Nanobody binding to a resolvase HTH domain-containing protein

This site on a resolvase HTH domain-containing protein mixes acidic, basic and nonpolar side chains on a largely helical surface. Covering a charged group strips away its water, so a binder has to supply polar partners in the proper places while also fitting against the hydrophobic patches between them.

Target sequence: MSKNAFEKLIDDTGIKRKVIAERLDISRSSLYKKAKNPRKMGTDEMAEFADVLGIDTEAVFNAILKT

Starting nanobody (VHH) sequence: DVQLVESGGGLVQPGGSLRLSCAASGRTDDIDAMGWFRQAPGKEREFIGAINFDIDVIYYALSEKGRFTISRDNSKNTLYLQMNSLRPEDTAVYYCAARSGESPPFVGYSYWGQGTLVTVSS

This is the structural model for those sequences.
Amino acid sequence: MSKNAFEKLIDDTGIKRKVIAERLDISRSSLYKKAKNPRKMGTDEMAEFADVLGIDTEAVFNAILKT
Amino acid sequence: DVQLVESGGGLVQPGGSLRLSCAASGRTDDIDAMGWFRQAPGKEREFIGAINFDIDVIYYALSEKGRFTISRDNSKNTLYLQMNSLRPEDTAVYYCAARSGESPPFVGYSYWGQGTLVTVSS
């Protein structure tokens, strides 16, 4: 399975799945599902992702749009 | 195997600039991203920015937006980090990293250089 643009963005930061899931207070399974279909997230959730990843919210939004 | 060699580190005065290079060699056709990280003494490693070759996008850590620029040569075997307006808190060992395109999501980077020291001091 190829990674979508949002999954690639996450991988570019180098932050491990366990750390991201812990910071978002969700399971690693839930993180995987959100990353596979990120367009289901609201803008508040996208901003929380950006904060956890330490990157601009616009970068997250743009990656999701390319998915 | 991929080998990464950083260069260009050194001593620089506050407000100065420095350009780091990362030369990649070996089996580089599998690499889908390269990035820059740094680690100051007693701190955790910090993401600076990365280029993703598959989607042709460059990402920067929010804290470094505007001062640091990532670029590459036309061969895509050399990655650069241009650092401007350097401050003492930028003092760290700077690492280049590369990721195989076949890695699962959330694995991060597989190949790391040995680092180049940047010291920002009067």

Every structure and every effect on binding described here comes from computation, not experiment. Numbering is sequential along each chain and follows no antibody scheme. Each candidate carries script-chosen mutations and is compared with the reference, the best design up to that point.

In the starting model, target D12 meets binder F47 from the framework, N52 and Y59 from CDR2, and R99 and Y109 from CDR3. Binder F106 lies against target I10, R17, L31, Y32 and A35, while framework residue L62 forms a main-chain hydrogen bond with target G54.

The first candidate combines F106I and Y109T in CDR3 and is predicted to weaken binding. In the reference, the F106 ring covers the patch around target I10 and Y32, and Y109 rests on target D12 and G14 while hydrogen bonding to the D12 backbone. Both replacements are smaller and β-branched. The candidate cannot be placed reliably, so its new contacts are unknown.

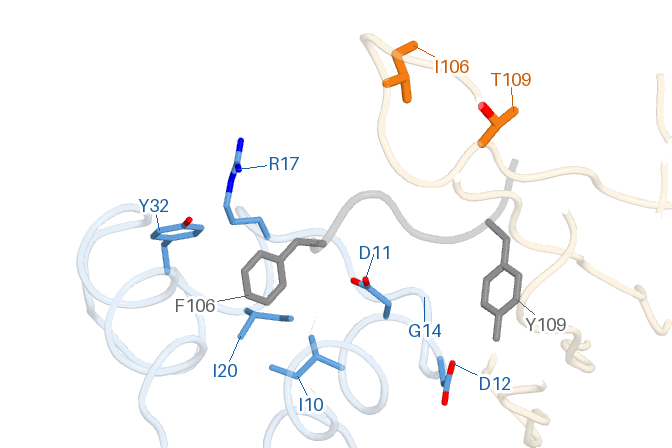
Binder mutations F106I and Y109T, overlaid on the reference pose near target I10, D12, G14 and Y32, with old side chains gray, new ones orange and target residues blue. In every panel, a dashed line is a polar contact in that particular model; a bond that most other predictions lack is treated as absent in the text.

Y109T alone underperforms in silico, again without a dependable pose. Threonine keeps a hydroxyl group, but it is probably too short to reach the backbone of target D12 or to cover G14 as the tyrosine does.

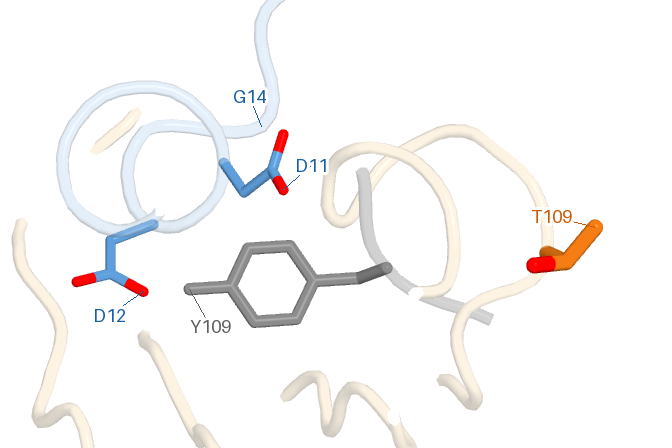
Y109T overlaid on the reference pose, beside target D11, D12 and G14.

With D54R in CDR2 and G108L in CDR3, predicted affinity falls. Binder D54 forms a salt bridge with target K8, which an arginine would be expected to repel. Binder G108 only grazes target D11, and leucine there adds bulk and restricts the backbone. Either mutation could be responsible, and the modelled complex is too uncertain to distinguish them.

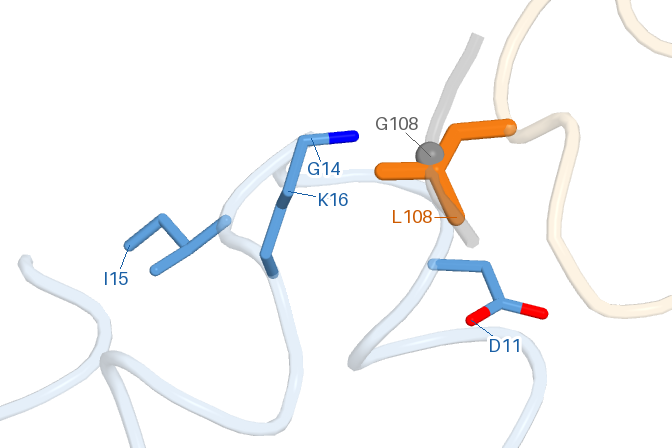
G108L with target D11, G14, I15 and K16.

F106D leaves predicted affinity about the same, and the reference is kept. The aspartate gives up the ring's contacts with target I10, L31, Y32 and A35 and the main-chain hydrogen bond to D11, but it stays against R17 and hydrogen bonds to that residue's backbone. Elsewhere, binder D54 stops packing against target K8, and binder S103 loses its backbone hydrogen bond to target K3. A new polar interaction at a positively charged residue may offset these losses.

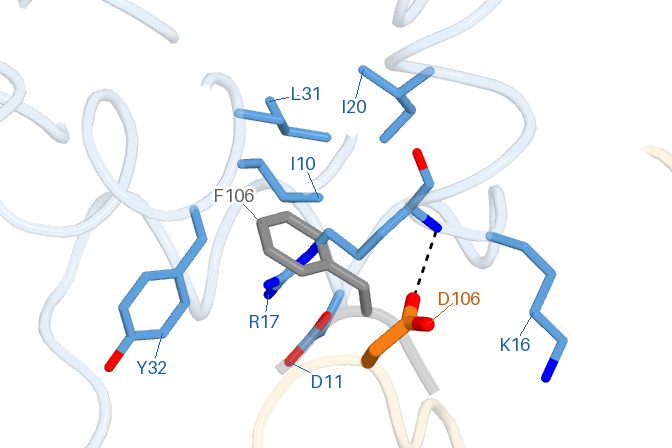
F106D among target I10, D11, R17, L31 and Y32.

The CDR3 mutation P105L performs about as well as the reference in silico and is not carried forward. Leucine retains the proline's contacts with target K3 and E7 and also reaches Y32, while binder D54 loses its packing against target K8. The gain and the loss may roughly cancel.

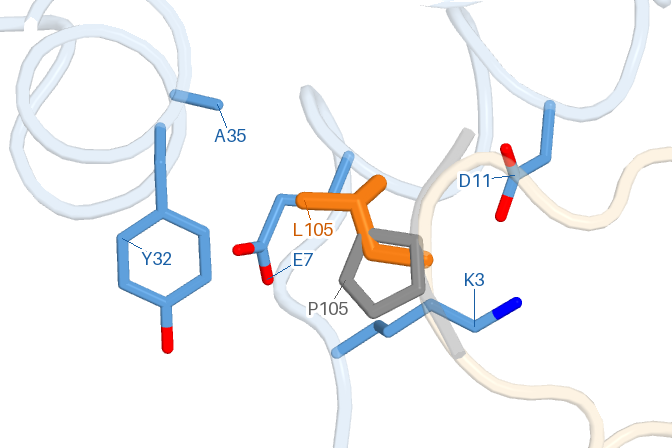
P105L near target K3, E7 and Y32.

R99E is predicted to impair binding. Although binder R99 sits close to the like charge of target K3, it lies against target D11 and forms a salt bridge with D12. No trustworthy pose emerges with glutamate, but a negative charge beside these aspartates plausibly costs more than any attraction to K3 returns.

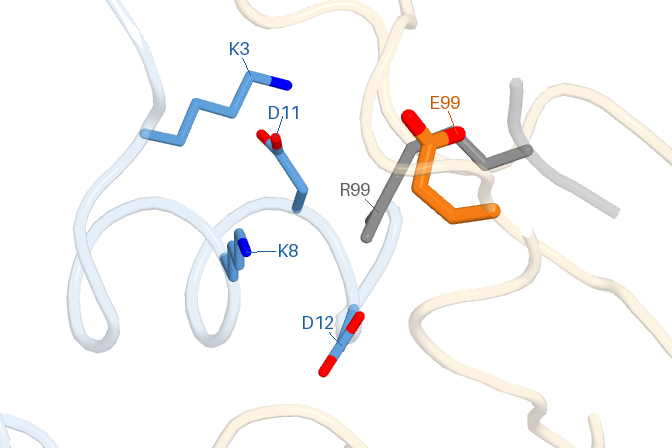
R99E with target K3, K8, D11 and D12.

A candidate carrying A50H and Y109K underperforms in silico and has no well-defined binding mode. Binder A50, in CDR2, just brushes target D12, so histidine may crowd that spot. Lysine at 109 removes the ring and hydroxyl that engage the same aspartate. The two effects cannot be separated here.

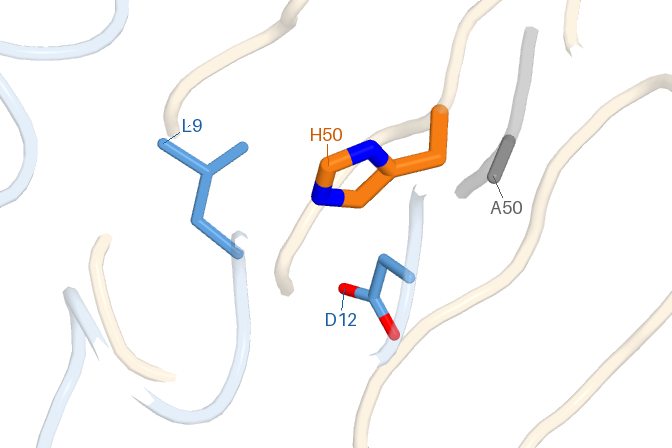
A50H beside target L9 and D12.

Predicted affinity falls with A50Y alone. The model gives no reliable contacts for the tyrosine, but the alanine's light touch on target D12 need not mean there is room to spare. Other binder side chains already surround D12, and a large ring would probably displace them.

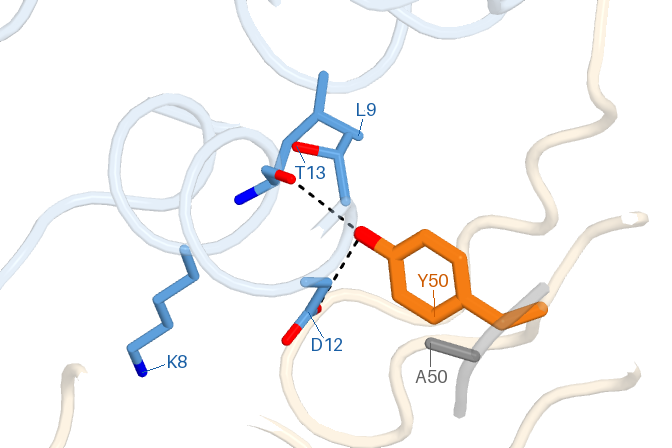
A50Y near target K8, L9, D12 and T13.

Together, the CDR2 mutations I55E and Y59W are predicted to strengthen binding greatly. Binder I55 makes only glancing contact with target A5, whereas E55 lies against A5 and K8, forms salt bridges with K8 and K66, and makes a backbone hydrogen bond to K66. Binder W59 keeps the tyrosine's contacts with target L9 and D12, adds target A59, and hydrogen bonds to D12. Binder D54 no longer packs against target K8. Pairing a carboxylate with the lysines is an appealing explanation, though this candidate alone cannot divide the credit. It becomes the reference, with both mutations carried forward.

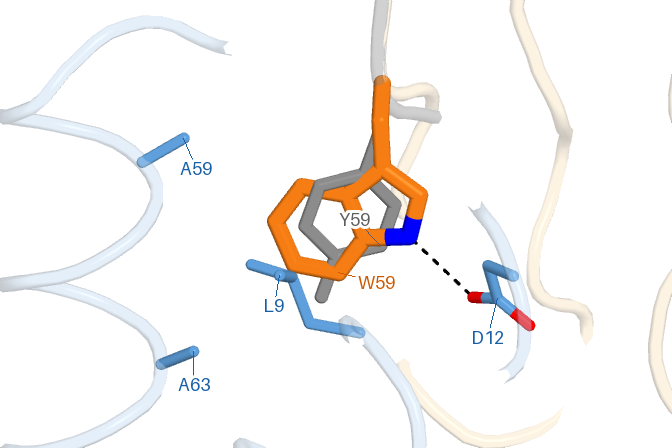
Y59W with target L9, D12, A59 and A63.

Against this new reference, S103P with P104Y is predicted to weaken binding. Binder S103 and P104 both skim target K3, and P104 also skims D11, but neither replacement holds a consistent contact. Binder E55 gains packing against target K66, while binder A50, P105 and F106 lose theirs against target D12, K3 and I10, respectively. Moving a proline may reshape CDR3 and unsettle its neighbors.

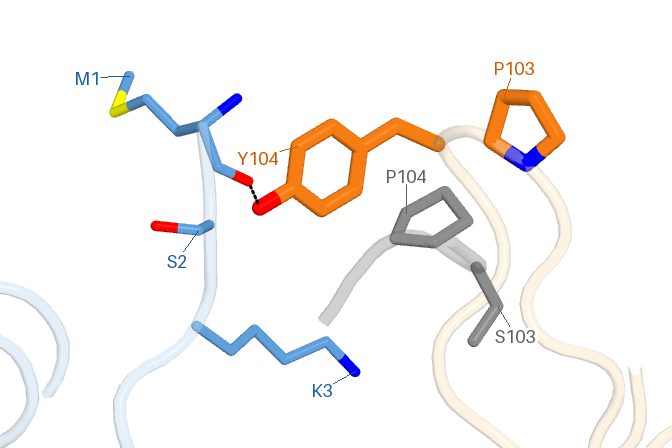
S103P and P104Y near target M1, S2 and K3, with the reference binder overlaid on the candidate's pose.

Predicted affinity falls sharply with S103I and F106H. Isoleucine puts a branched hydrocarbon in place of a small polar residue near target K3, and histidine offers a more polar ring to the patch around target I10 and L31. Without a credible pose, the contacts cannot explain the size of the drop.

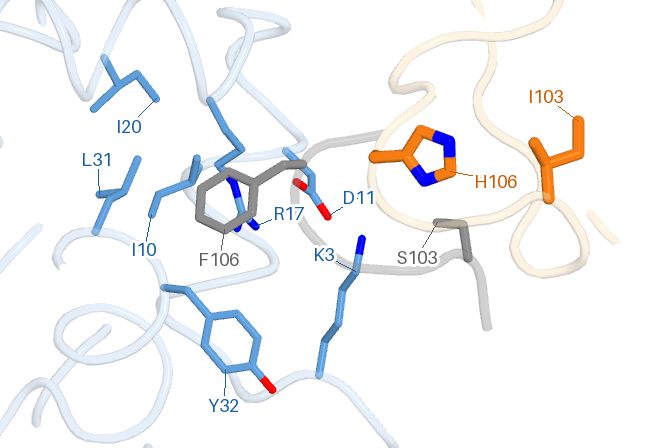
S103I and F106H with target K3, I10, R17, L31 and Y32.

R99Q underperforms by a wide margin in silico, and its placement is unresolved. Glutamine avoids repulsion from target K3 but cannot form the salt bridge with target D12. Since neutral and acidic replacements both fare worse, the arginine's positive charge, perhaps along with its reach, appears to matter.

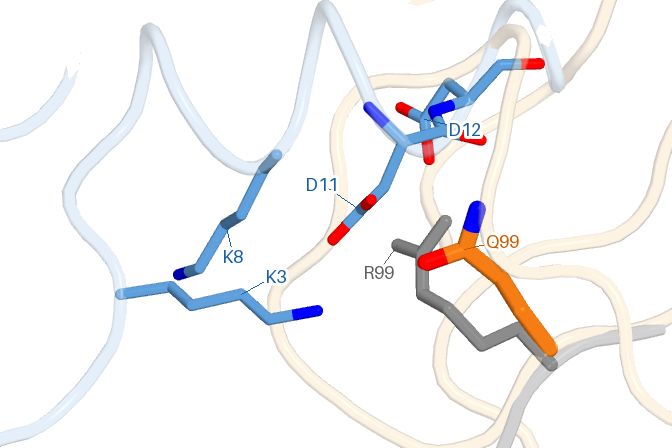
R99Q overlaid on the reference pose, among target K3, K8, D11 and D12.

Pairing F106D with Y109H is predicted to impair binding severely, and no convincing complex results. The phenyl ring no longer covers the patch around target I10, and histidine probably cannot reproduce the tyrosine's hydrogen bond to the target D12 backbone. Suspicion falls on Y109H because F106D alone is roughly neutral, although that result comes from the starting design.

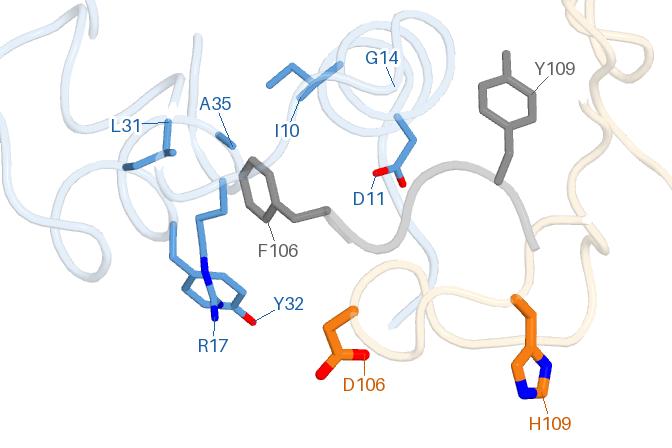
F106D and Y109H overlaid on the reference pose, near target I10, D11, G14, R17 and Y32.

When F106D is combined with S103G, predicted affinity falls steeply and the pose is uncertain. Binder S103 has only marginal contact with target K3, so losing that contact explains little. Glycine may loosen CDR3 just as the loop loses the ring that seats it against target L31 and Y32.

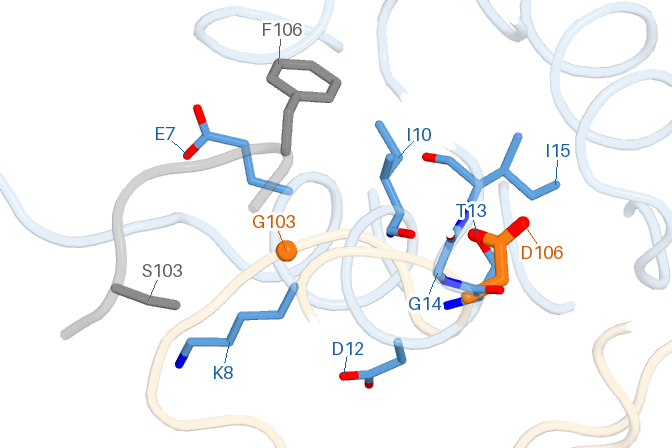
S103G and F106D with target E7, K8, I10, D12 and G14.

F106W with Y109Q is predicted to weaken binding greatly. Tryptophan is aromatic but may be too large for the phenylalanine's place near target R17 and Y32, while glutamine lacks the flat ring that covers target D12 and G14. The new contacts cannot be established, and neither mutation is isolated.

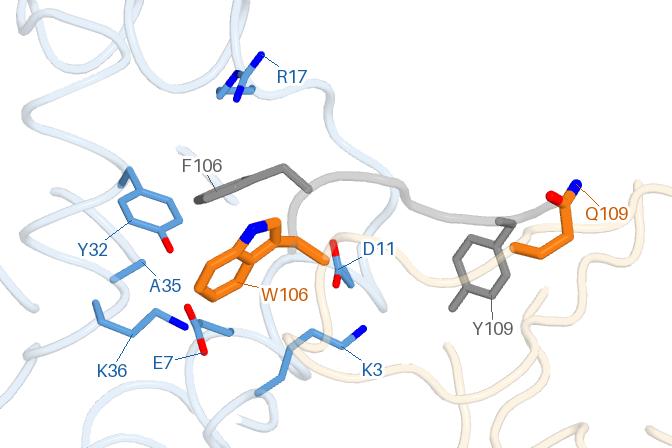
F106W and Y109Q overlaid on the reference pose, beside target D11, R17, Y32 and A35.

W59Y, which restores the starting tyrosine, outperforms the reference in silico and replaces it. Binder Y59 touches target L9, D12 and A59 as the tryptophan does, but lacks its hydrogen bond to D12. Meanwhile, binder G108 gains a backbone hydrogen bond to target D11. The smaller ring may let the binder settle more favorably, and the tryptophan's hydrogen bond appears dispensable.

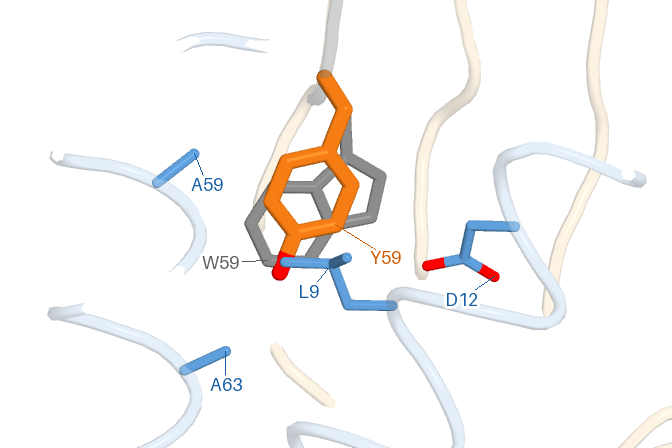
W59Y with target L9, D12, A59 and A63.

This candidate is the best design overall: DVQLVESGGGLVQPGGSLRLSCAASGRTDDIDAMGWFRQAPGKEREFIGAINFDEDVIYYALSEKGRFTISRDNSKNTLYLQMNSLRPEDTAVYYCAARSGESPPFVGYSYWGQGTLVTVSS

It differs from the start only by I55E, so its large gain in predicted affinity can be assigned to that mutation. The modelled interface carries moderate confidence.

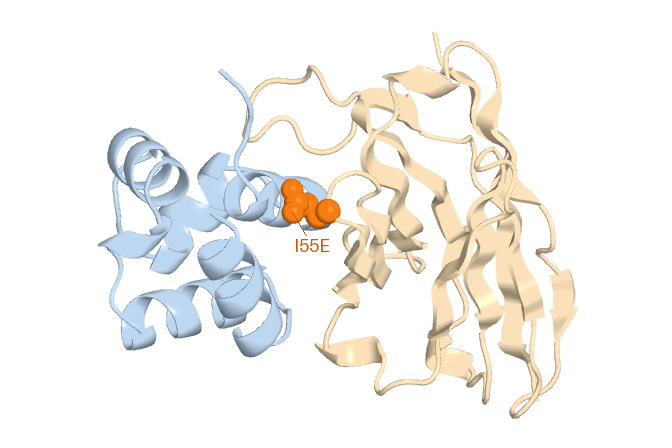
The final complex, with the target pale blue, the binder pale orange and the I55E side chain as orange spheres.

The predictions favor a binder that surrounds target D11 and D12 while also pairing with target K8 and K66. Glutamate at binder position 55 serves the lysines. Around the aspartates, the favored arrangement has arginine at 99 for a salt bridge, tyrosine at 109 for packing and a hydrogen bond to the target backbone, a small residue at 50, and tyrosine in preference to tryptophan at 59. Binder N52, the backbone of CDR3 residues 106 to 108, and framework residues F37, F47 and L62 add further modelled contacts, though their importance is untested. Phenylalanine at 106 suits the patch around target I10 and Y32, yet aspartate does about as well in the starting design, as does leucine at 105. The predictions argue against removing the positive charge at 99, replacing Y109, adding a bulky ring at 50, or changing S103 together with nearby CDR3 residues.